Engineer: This site sets a mixed chemical problem. Much of it is greasy, which rewards hydrophobic side chains, but it also carries charges of both signs, which punish a careless fit. The target is an MBL fold metallo-hydrolase from a Gemmatimonadota bacterium, possibly one domain of it, and the binder is a nanobody.
Target sequence: MSAFKPQQRHLAIDDRTFHFVSYEAHPPNERRGELGGPAMWYLMVEGRRCPAVAYDPAQELEDVDRALTRWVHANALAPAATTPPS
Starting nanobody: QVQLQESGGGLVQAGGSLRLSCAASGSTSGIVTMGWYRQAPGKQRELVAAITSTNVPGYANSVKGRFTISRDNAANTVYLQMNSLKPEDTAVYYCNVDRFVAPGKLGEYWGQGTQVTVSS

Computed backbone of the complex, before any changes:
């Protein structure tokens, strides 16, 4: 039984709220379609979770929020190159 | 739309190696997770390996230590190096990509598959 306690962050970016949850390092779980990996923060999306940045228990929450915000801008805002067809 | 093109499959003897490639083209910005699934005849498709946008790999237990996933973000290409191949690795291997298609909204894309056959 892990002593790891998941943390959550809710970030407001561009009038949207992004919900992140931290998970400990874990082995593969084929029933969930999950591969093993190190501890990470995940963006929670409908019916799924998307790995974002590494979890570091020594990192201050302000630095976590900065890293998650950078990740959102780089990946999760659907950059202008994905502009909907007219 | 994202188009995925797999290559590198073929016939190989047990103990041999193959390297699969999958190049993504089209609307490739916002690609986050790239990976490989496989499906043997009469079996369910199973996740083999995936690699995150920050290059963190993950593997199914059945391939850990034998397969290595990597990606070239500039080329939007994911690779699967398969070593120490066994007959049970015989399957069609599918490239799979998650991409943000709208803010906070994931879309999923699949390649057509490439056959890997490992003879004993």
């Amino acid at each position: 039984m892990s002593a790891f306690k998941p943390q959550q962050r809710h970030l407001a970016i561009d009038d949207r709220t992004f919900h992140f949850v931290s998970y400990e390092a874990h082995p593969p779980n084929e029933r969930r379609g999950e591969l093993g990996g190190p501890a990470m923060w995940y963006l929670m999306v409908e019916g799924r979770r998307c790995p974002a940045v590494a979890y570091d228990p020594a990192q201050e929450l302000e630095d976590v929020d900065r890293a998650l915000t950078r990740w959102v801008h780089a990946n999760a805002l659907a950059p202008a190159a994905t502009t909907p067809p007219s | 739309q994202v188009q995925l093109q797999e290559s590198g499959g073929g016939l190989v003897q047990a103990g041999g190696s193959l390297r699969l490639s999958c190049a993504a083209s089209g609307s490739t910005s916002g690609i986050v997770t790239m990976g490989w699934y496989r499906q043997a005849p009469g079996k369910q498709r199973e996740l083999v390996a995936a690699i995150t946008s920050t290059n963190v790999p993950g593997y199914a237990n059945s391939v850990k230590g034998r397969f290595t996933i990597s990606r070239d973000n500039a080329a939007n290409t994911v690779y699967l190096q398969m070593n120490s191949l066994k007959p049970e690795d015989t399957a069609v291997y599918y490239c799979n990509v998650d991409r943000f298609v709208a803010p906070g909204k994931l879309g999923e894309y699949w390649g057509q598959g490439t056959q890997v056959t490992v003879s004993s």
Residues are numbered straight along each chain, not by an antibody scheme. What does the starting interface look like?

Analyst: In the model, the binder's Phe100, in CDR3, does the most, lying against the target's Leu43, Cys50, Trp71, Asn75 and Ala76. Nearby, binder Pro103 meets Arg16 and Leu77, Leu106 meets Val45 and Cys50, and Asp98 forms a salt bridge with Arg48. CDR2 adds Thr52 on Pro51, Val56 on Pro38 and Met40, and a hydrogen bond from Ser53 to Trp71. Structures and outcomes alike are computed: each effect comes from comparing a prediction model's interface scores, not from a measurement.

Engineer: Take serine 53 to tryptophan with glycine 104 to leucine. Does this pair compromise binding relative to the baseline?

Analyst: Yes, predicted binding is worse. Trp53 replaces the hydrogen bond to Trp71 with contact against Trp71 and Asn75. Leu104 gives up Gly104's backbone hydrogen bond with Ala76 and reaches Arg16, Phe18 and Leu43. Contact grows overall, so the contacts don't explain the loss. The baseline stays.

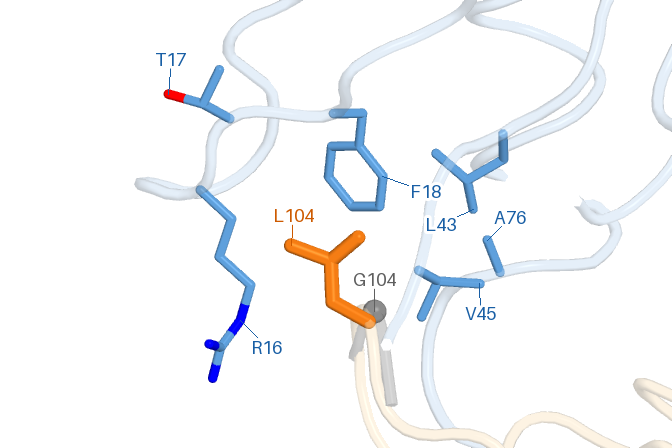
Glycine 104 to leucine, with the old side chain in gray, the new one in orange and target residues including Phe18, Leu43 and Ala76 in blue. Throughout, dashed lines are the polar contacts of just the one model drawn; the text counts only contacts that most of the models share.

Engineer: True or false: threonine 54 to arginine plus alanine 102 to proline would cost the binder some of its binding.

Analyst: True, and the predicted loss is large. Thr54 lightly touches the target's Met40 and Ala52, and Ala102 grazes Ala76 and Ala78. With both swaps the model no longer places the binder reliably, so there are no new contacts to read. Arginine's size and charge, or proline's rigidity, could be to blame.

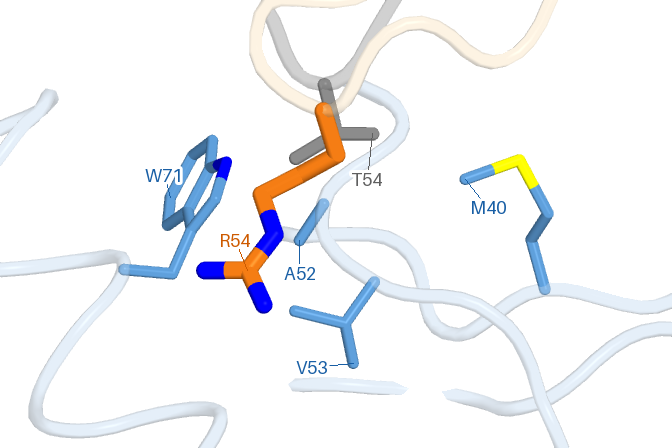
Threonine 54 to arginine near the target's Met40, Ala52, Val53 and Trp71.

Engineer: Good or bad for binding: the same arginine at 54, now with serine 29 to aspartate?

Analyst: Bad, by the prediction, though less severely. Asp29 loses Ser29's slight contact with Pro79. Arg54 now lies against the target's Val53, and a charged side chain is probably a poor match for that greasy neighbor. The two swaps can't be separated here.

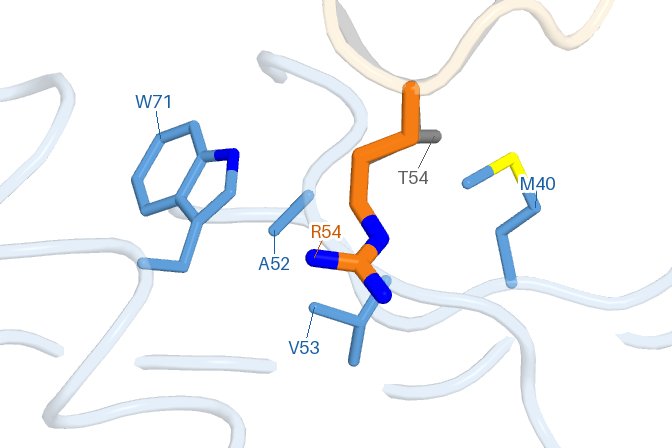
Threonine 54 to arginine, shown with target residues Met40, Ala52, Val53 and Trp71.

Engineer: Would you be able to tell me whether arginine 99 to tyrosine together with phenylalanine 100 to tyrosine damages the interface?

Analyst: Yes, binding likely suffers, and badly. Arg99 has no steady contact to lose, but Phe100 is the broadest contact in the baseline. The variant has no dependable modelled pose. One plausible reason is that tyrosine brings a polar hydroxyl to a mostly greasy pocket.

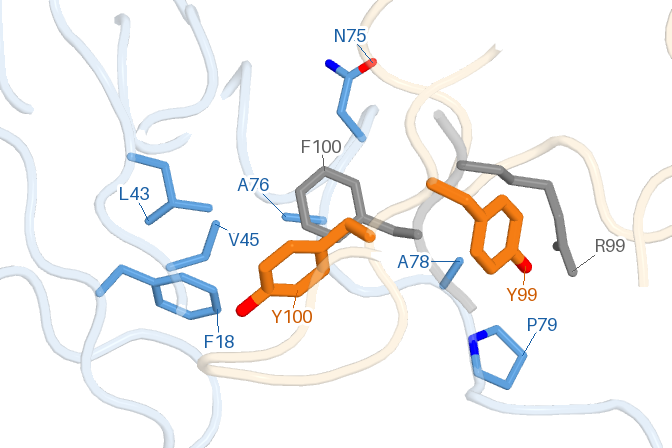
Arginine 99 and phenylalanine 100, both to tyrosine, near target residues including Leu43, Asn75, Ala76 and Pro79.

Engineer: Gain, loss or no change from aspartate 98 to glutamine with alanine 102 to glycine?

Analyst: A predicted loss. Gln98 is neutral, so the salt bridge with Arg48 shrinks to a faint touch. Gly102 keeps Ala102's light contact with Ala76 and Ala78. The missing charge pair is the visible change, but whether it causes the loss stays open.

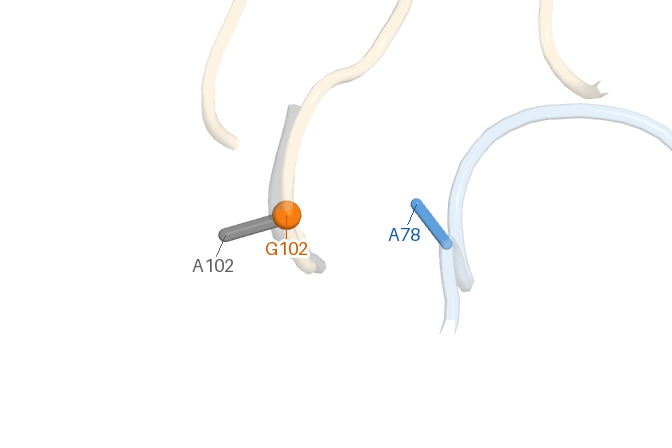
Alanine 102 to glycine, beside the target's Ala78.

Engineer: Rate glycine 30 to phenylalanine plus alanine 102 to valine as a modification to the binder's binding.

Analyst: Harmful, most likely. Yet contact increases: Phe30 spreads over the target's Ala74, Asn75, Leu77, Ala78 and Pro79, where Gly30 only brushed Asn75. Val102 reaches Ala80, and Pro103 gains a backbone hydrogen bond to Arg16. Nothing in those contacts accounts for the result, so added contact alone is no guarantee.

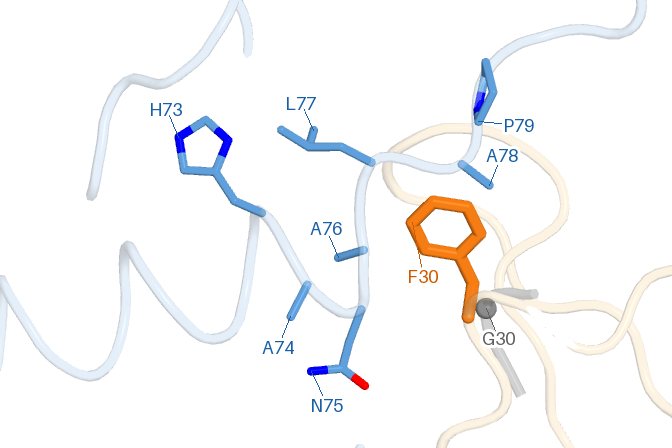
Glycine 30 to phenylalanine among target residues including Asn75, Leu77, Ala78 and Pro79.

Engineer: Does alanine 50 to methionine, paired with leucine 106 to phenylalanine, compromise binding?

Analyst: Yes, by a wide margin in the prediction. Ala50 sits lightly by Leu35, while Leu106 lies on Val45 and Cys50. The variant's pose is too uncertain to show what replaces them. Both new side chains are larger, so crowding is a reasonable guess, at either position.

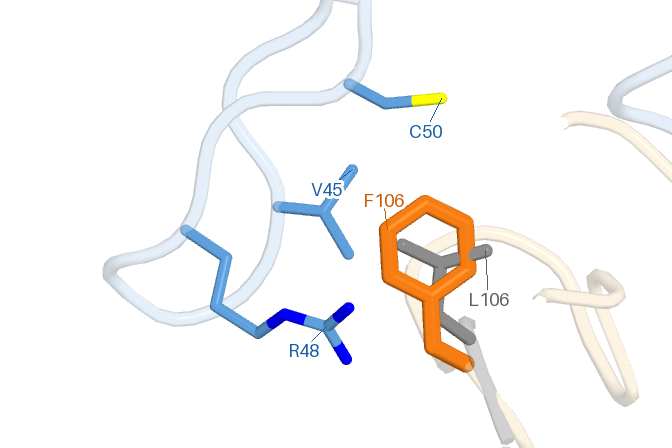
Leucine 106 to phenylalanine, with the target's Val45, Arg48 and Cys50.

Engineer: True or false: serine 53 to methionine with proline 103 to glutamine would cost the binder some of its binding.

Analyst: True; the computed loss is large. Met53 can't replace the hydrogen bond Ser53 makes to Trp71, and Gln103 puts a polar group where Pro103 meets Arg16 and Leu77. Either could hurt, but the model offers no reliable pose to decide between them.

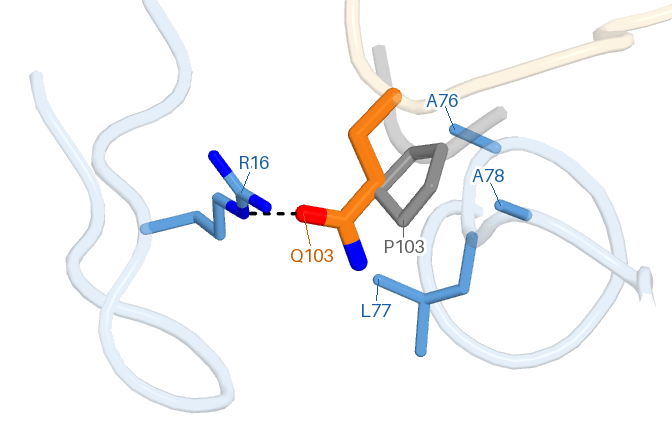
Proline 103 to glutamine near the target's Arg16, Ala76, Leu77 and Ala78.

Engineer: Good or bad for binding: asparagine 55 to leucine with glycine 104 to leucine?

Analyst: Good, by the prediction, so Leu55 and Leu104 carry forward into the baseline. Residue 55 has no steady target contact before or after. Leu104 trades the backbone hydrogen bond with Ala76 for contact with Phe18 and Leu43, a likely match of greasy surfaces. Next door, Lys105 now meets Glu46, its opposite charge, and Leu106's backbone hydrogen-bonds to Glu46. The same Leu104 lost alongside Trp53, so its partner matters.

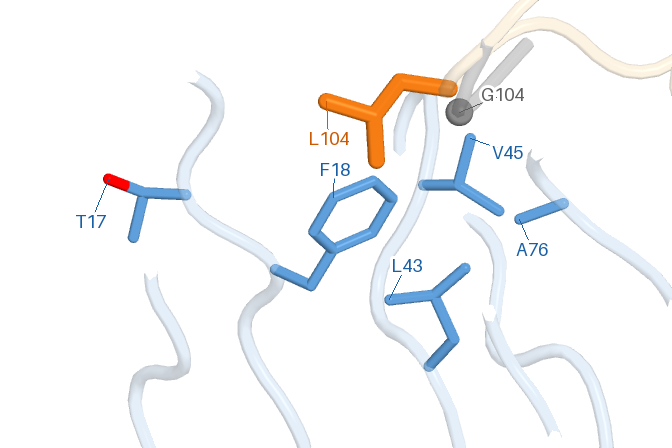
Glycine 104 to leucine near target residues including Phe18, Leu43 and Ala76.

Engineer: On this new baseline, would you be able to tell me whether phenylalanine 100 to tyrosine with leucine 106 to tyrosine damages the interface?

Analyst: Yes, binding likely suffers. Phe100 has also been touching Pro79, but Tyr100 shifts to Val45 and Cys50 and leaves Leu43, Trp71, Asn75, Ala76 and Pro79. Tyr106 keeps the backbone bond to Glu46 and moves from Val45 to Arg48. New hydrogen bonds from Gly30 to Asn75 and Ser53 to Trp71 don't make up for it, as Asp98's salt bridge and Pro103's contacts vanish too. The more polar tyrosines probably suit these greasy spots less well.

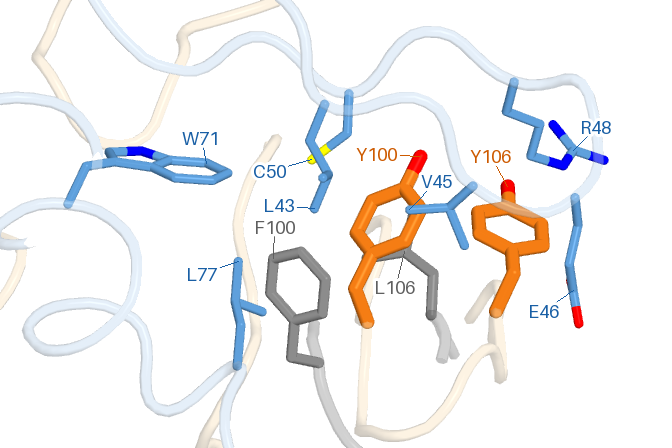
Phenylalanine 100 and leucine 106, both to tyrosine, with target residues including Val45, Arg48, Cys50 and Trp71.

Engineer: Gain, loss or no change from proline 103 to leucine plus leucine 104 to lysine?

Analyst: A large predicted loss. Leu103 holds Arg16 and picks up Phe18 but drops Leu77. Lys104's side chain hydrogen-bonds to the backbone of Thr17 and stays on Phe18, yet leaves Leu43. Leu106's backbone bond to Glu46 also goes, while Thr52 gains Met40 and Ser53 gains Trp71. A charge at 104 is probably a poor trade for a greasy side chain.

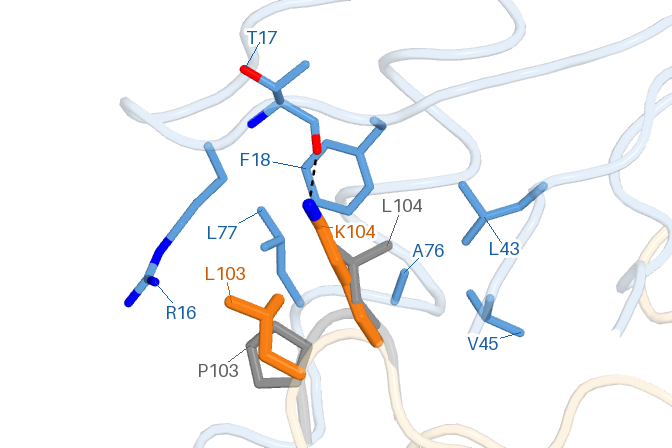
Proline 103 to leucine and leucine 104 to lysine, near target residues including Arg16, Thr17, Phe18 and Leu77.

Engineer: Rate proline 103 to leucine with lysine 105 to arginine.

Analyst: Harmful, most likely. Leu103 again swaps Leu77 for Phe18. Arg105 keeps the positive charge but makes no steady contact with Glu46, and Leu106's backbone bond to Glu46 is lost. Charge alone, it seems, doesn't secure the contact that Lys105 makes.

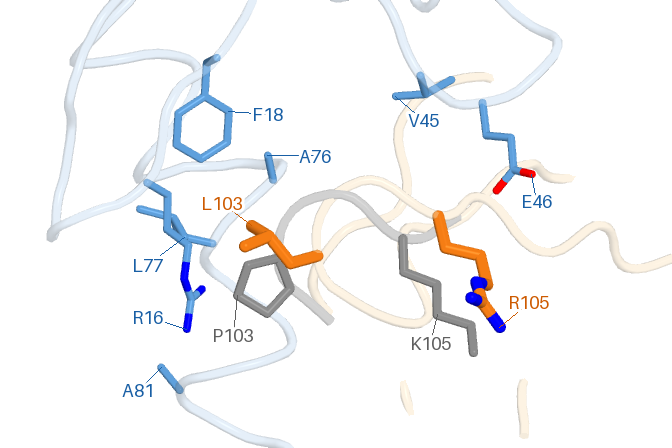
Proline 103 to leucine and lysine 105 to arginine, near target residues including Arg16, Phe18, Glu46 and Leu77.

Engineer: Does tyrosine 59 to phenylalanine, with phenylalanine 100 to tyrosine, compromise binding relative to the baseline?

Analyst: Yes, heavily, in the prediction. Tyr59 only skims the target's Pro28, Leu35 and Gly36, whereas Phe100 is central. No trustworthy pose remains. The added polarity at 100 is again a likely contributor, though Phe59 can't be cleared.

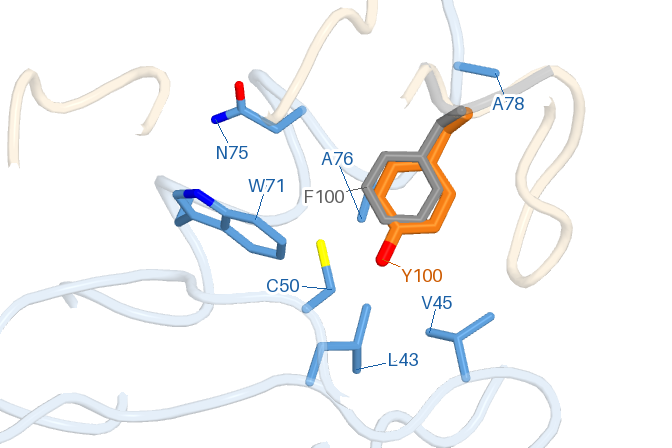
Phenylalanine 100 to tyrosine, with target residues including Leu43, Cys50, Trp71 and Asn75.

Engineer: True or false: glycine 58 to asparagine with proline 103 to valine would cost the binder some of its binding.

Analyst: True, and the expected loss is large. Gly58 lies lightly by Leu35 and Gly36, and asparagine is bigger and more polar. Val103 is still greasy, so lost hydrophobicity is not an obvious culprit there. Without a settled pose, the cause stays unresolved.

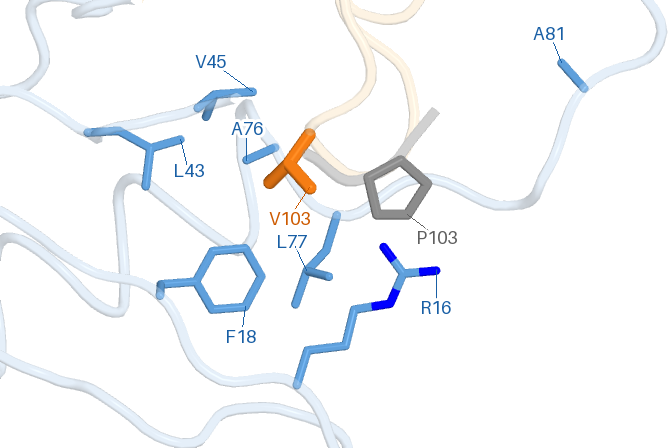
Proline 103 to valine near target residues including Arg16, Phe18, Ala76 and Leu77.

Engineer: Good or bad for binding: threonine 33 to isoleucine with aspartate 98 to lysine?

Analyst: Good, by the prediction, so Ile33 and Lys98 join Leu55 and Leu104 in the baseline. Thr33 merely grazed Pro51; Ile33 settles firmly against it, a likely benefit of a larger greasy side chain. Ser29 gains a hydrogen bond to Thr82. Lys98 gives up the salt bridge with Arg48 and finds no steady contact, so that charge pair looks dispensable in this combination.

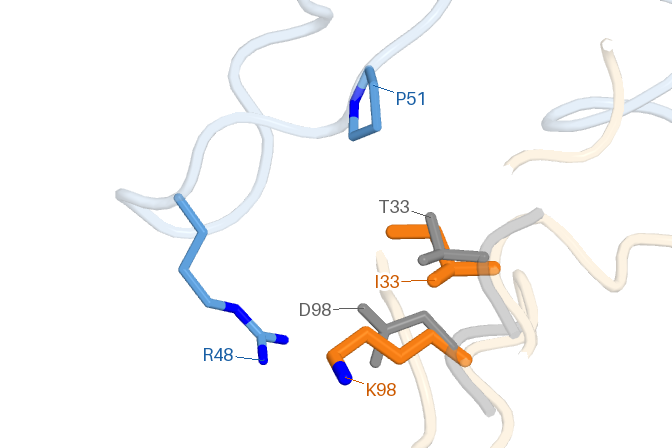
Threonine 33 to isoleucine and aspartate 98 to lysine, with the target's Arg48 and Pro51.

Engineer: Would you be able to tell me whether serine 29 to isoleucine plus proline 103 to isoleucine damages this interface?

Analyst: Yes, binding likely suffers a great deal. Ile29 stays on Ala78 and adds Pro79, but its side chain can't hydrogen-bond, and the link to Thr82 disappears. Ile103 keeps all three of Pro103's current partners: Arg16, Phe18 and Leu77. Lys105 also loses Glu46. The lost polar contacts are the likeliest reason.

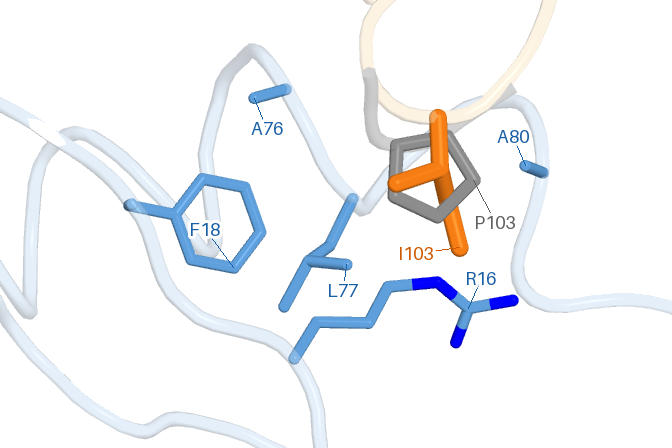
Proline 103 to isoleucine near the target's Arg16, Phe18, Ala76, Leu77 and Ala80.

Engineer: Gain, loss or no change from alanine 50 to leucine with threonine 54 to leucine?

Analyst: A large predicted loss. Neither leucine makes a steady target contact. Ser29 loses both Ala78 and Thr82, and Val56 loses Met40. Val32 gains Asn75 and Leu106 gains Arg48, evidently too little to compensate. The extra bulk may disturb the fit, but which leucine matters more is unclear.

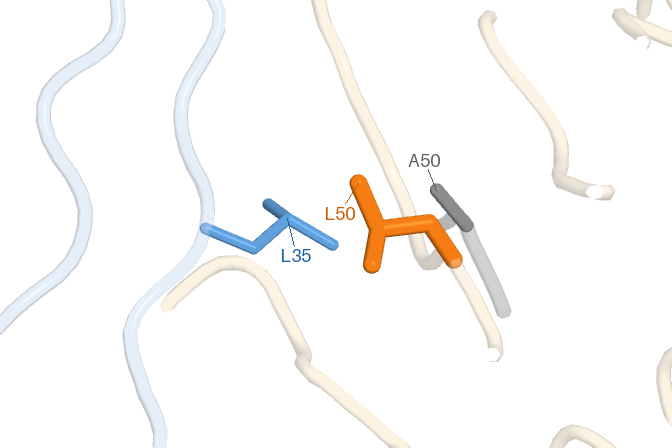
Alanine 50 to leucine, beside the target's Leu35.

Engineer: Rate lysine 105 to asparagine with leucine 106 to phenylalanine.

Analyst: Harmful, most likely, and strongly so. Asn105 lacks the positive charge that suits Glu46, and Phe106 is bulkier than the leucine resting on Val45 and Cys50. The predicted pose is no longer dependable, so the blame can't be divided.

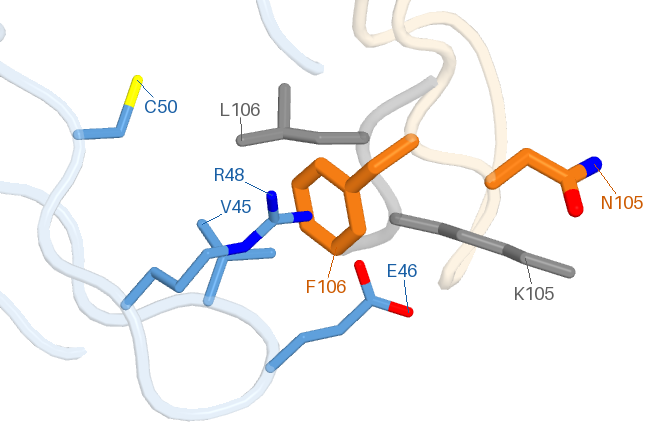
Lysine 105 to asparagine and leucine 106 to phenylalanine, the variant laid onto the earlier design's pose, with the target's Val45, Glu46, Arg48 and Cys50.

Engineer: Which design stands as the best overall?

Analyst: The one carrying Ile33, Leu55, Lys98 and Leu104. It is predicted to be far better than the start, with moderate confidence in its interface. Whether it really binds is unknown.
Best design: QVQLQESGGGLVQAGGSLRLSCAASGSTSGIVIMGWYRQAPGKQRELVAAITSTLVPGYANSVKGRFTISRDNAANTVYLQMNSLKPEDTAVYYCNVKRFVAPLKLGEYWGQGTQVTVSS

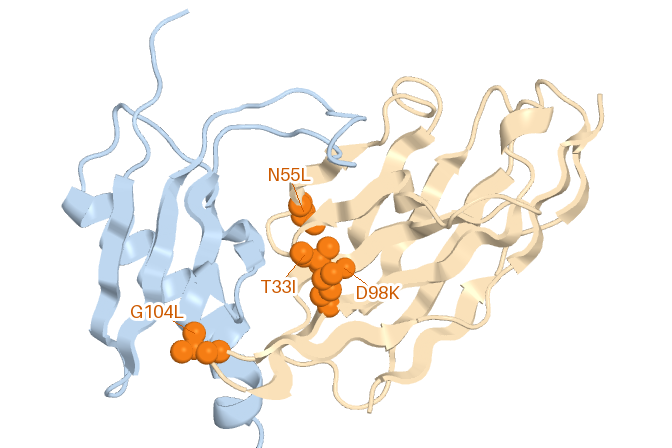
The whole complex, target in pale blue and binder in pale orange, with the side chains that differ from the start as orange spheres.

Engineer: What does this target want from a binder?

Analyst: The predictions favor a greasy CDR3 core. Keep phenylalanine at 100 for Leu43, Cys50, Trp71, Asn75 and Ala76; every variant with tyrosine there loses. Keep leucine at 106 for Val45 and Cys50, since phenylalanine and tyrosine both appear only in losing variants. Leucine at 104 suits Phe18 and Leu43, though its success depends on its partners, and lysine there looks poor.

Proline at 103 is worth keeping: glutamine, leucine, valine and isoleucine all feature in losses, always beside another swap. Lysine at 105 suits Glu46 better than arginine or asparagine appears to. In CDR1, isoleucine at 33 suits Pro51, and serine at 29 offers a useful hydrogen bond to Thr82.

Avoid bulk at 50, and be wary of replacing Thr54 or Ala102, as no swap tried at either has helped. Position 98 is less settled: glutamine appears in a loss and lysine in a gain, so the salt bridge to Arg48 isn't essential. Because every variant pairs two swaps, these are leanings, not isolated effects. Above all, more contact doesn't by itself predict better binding.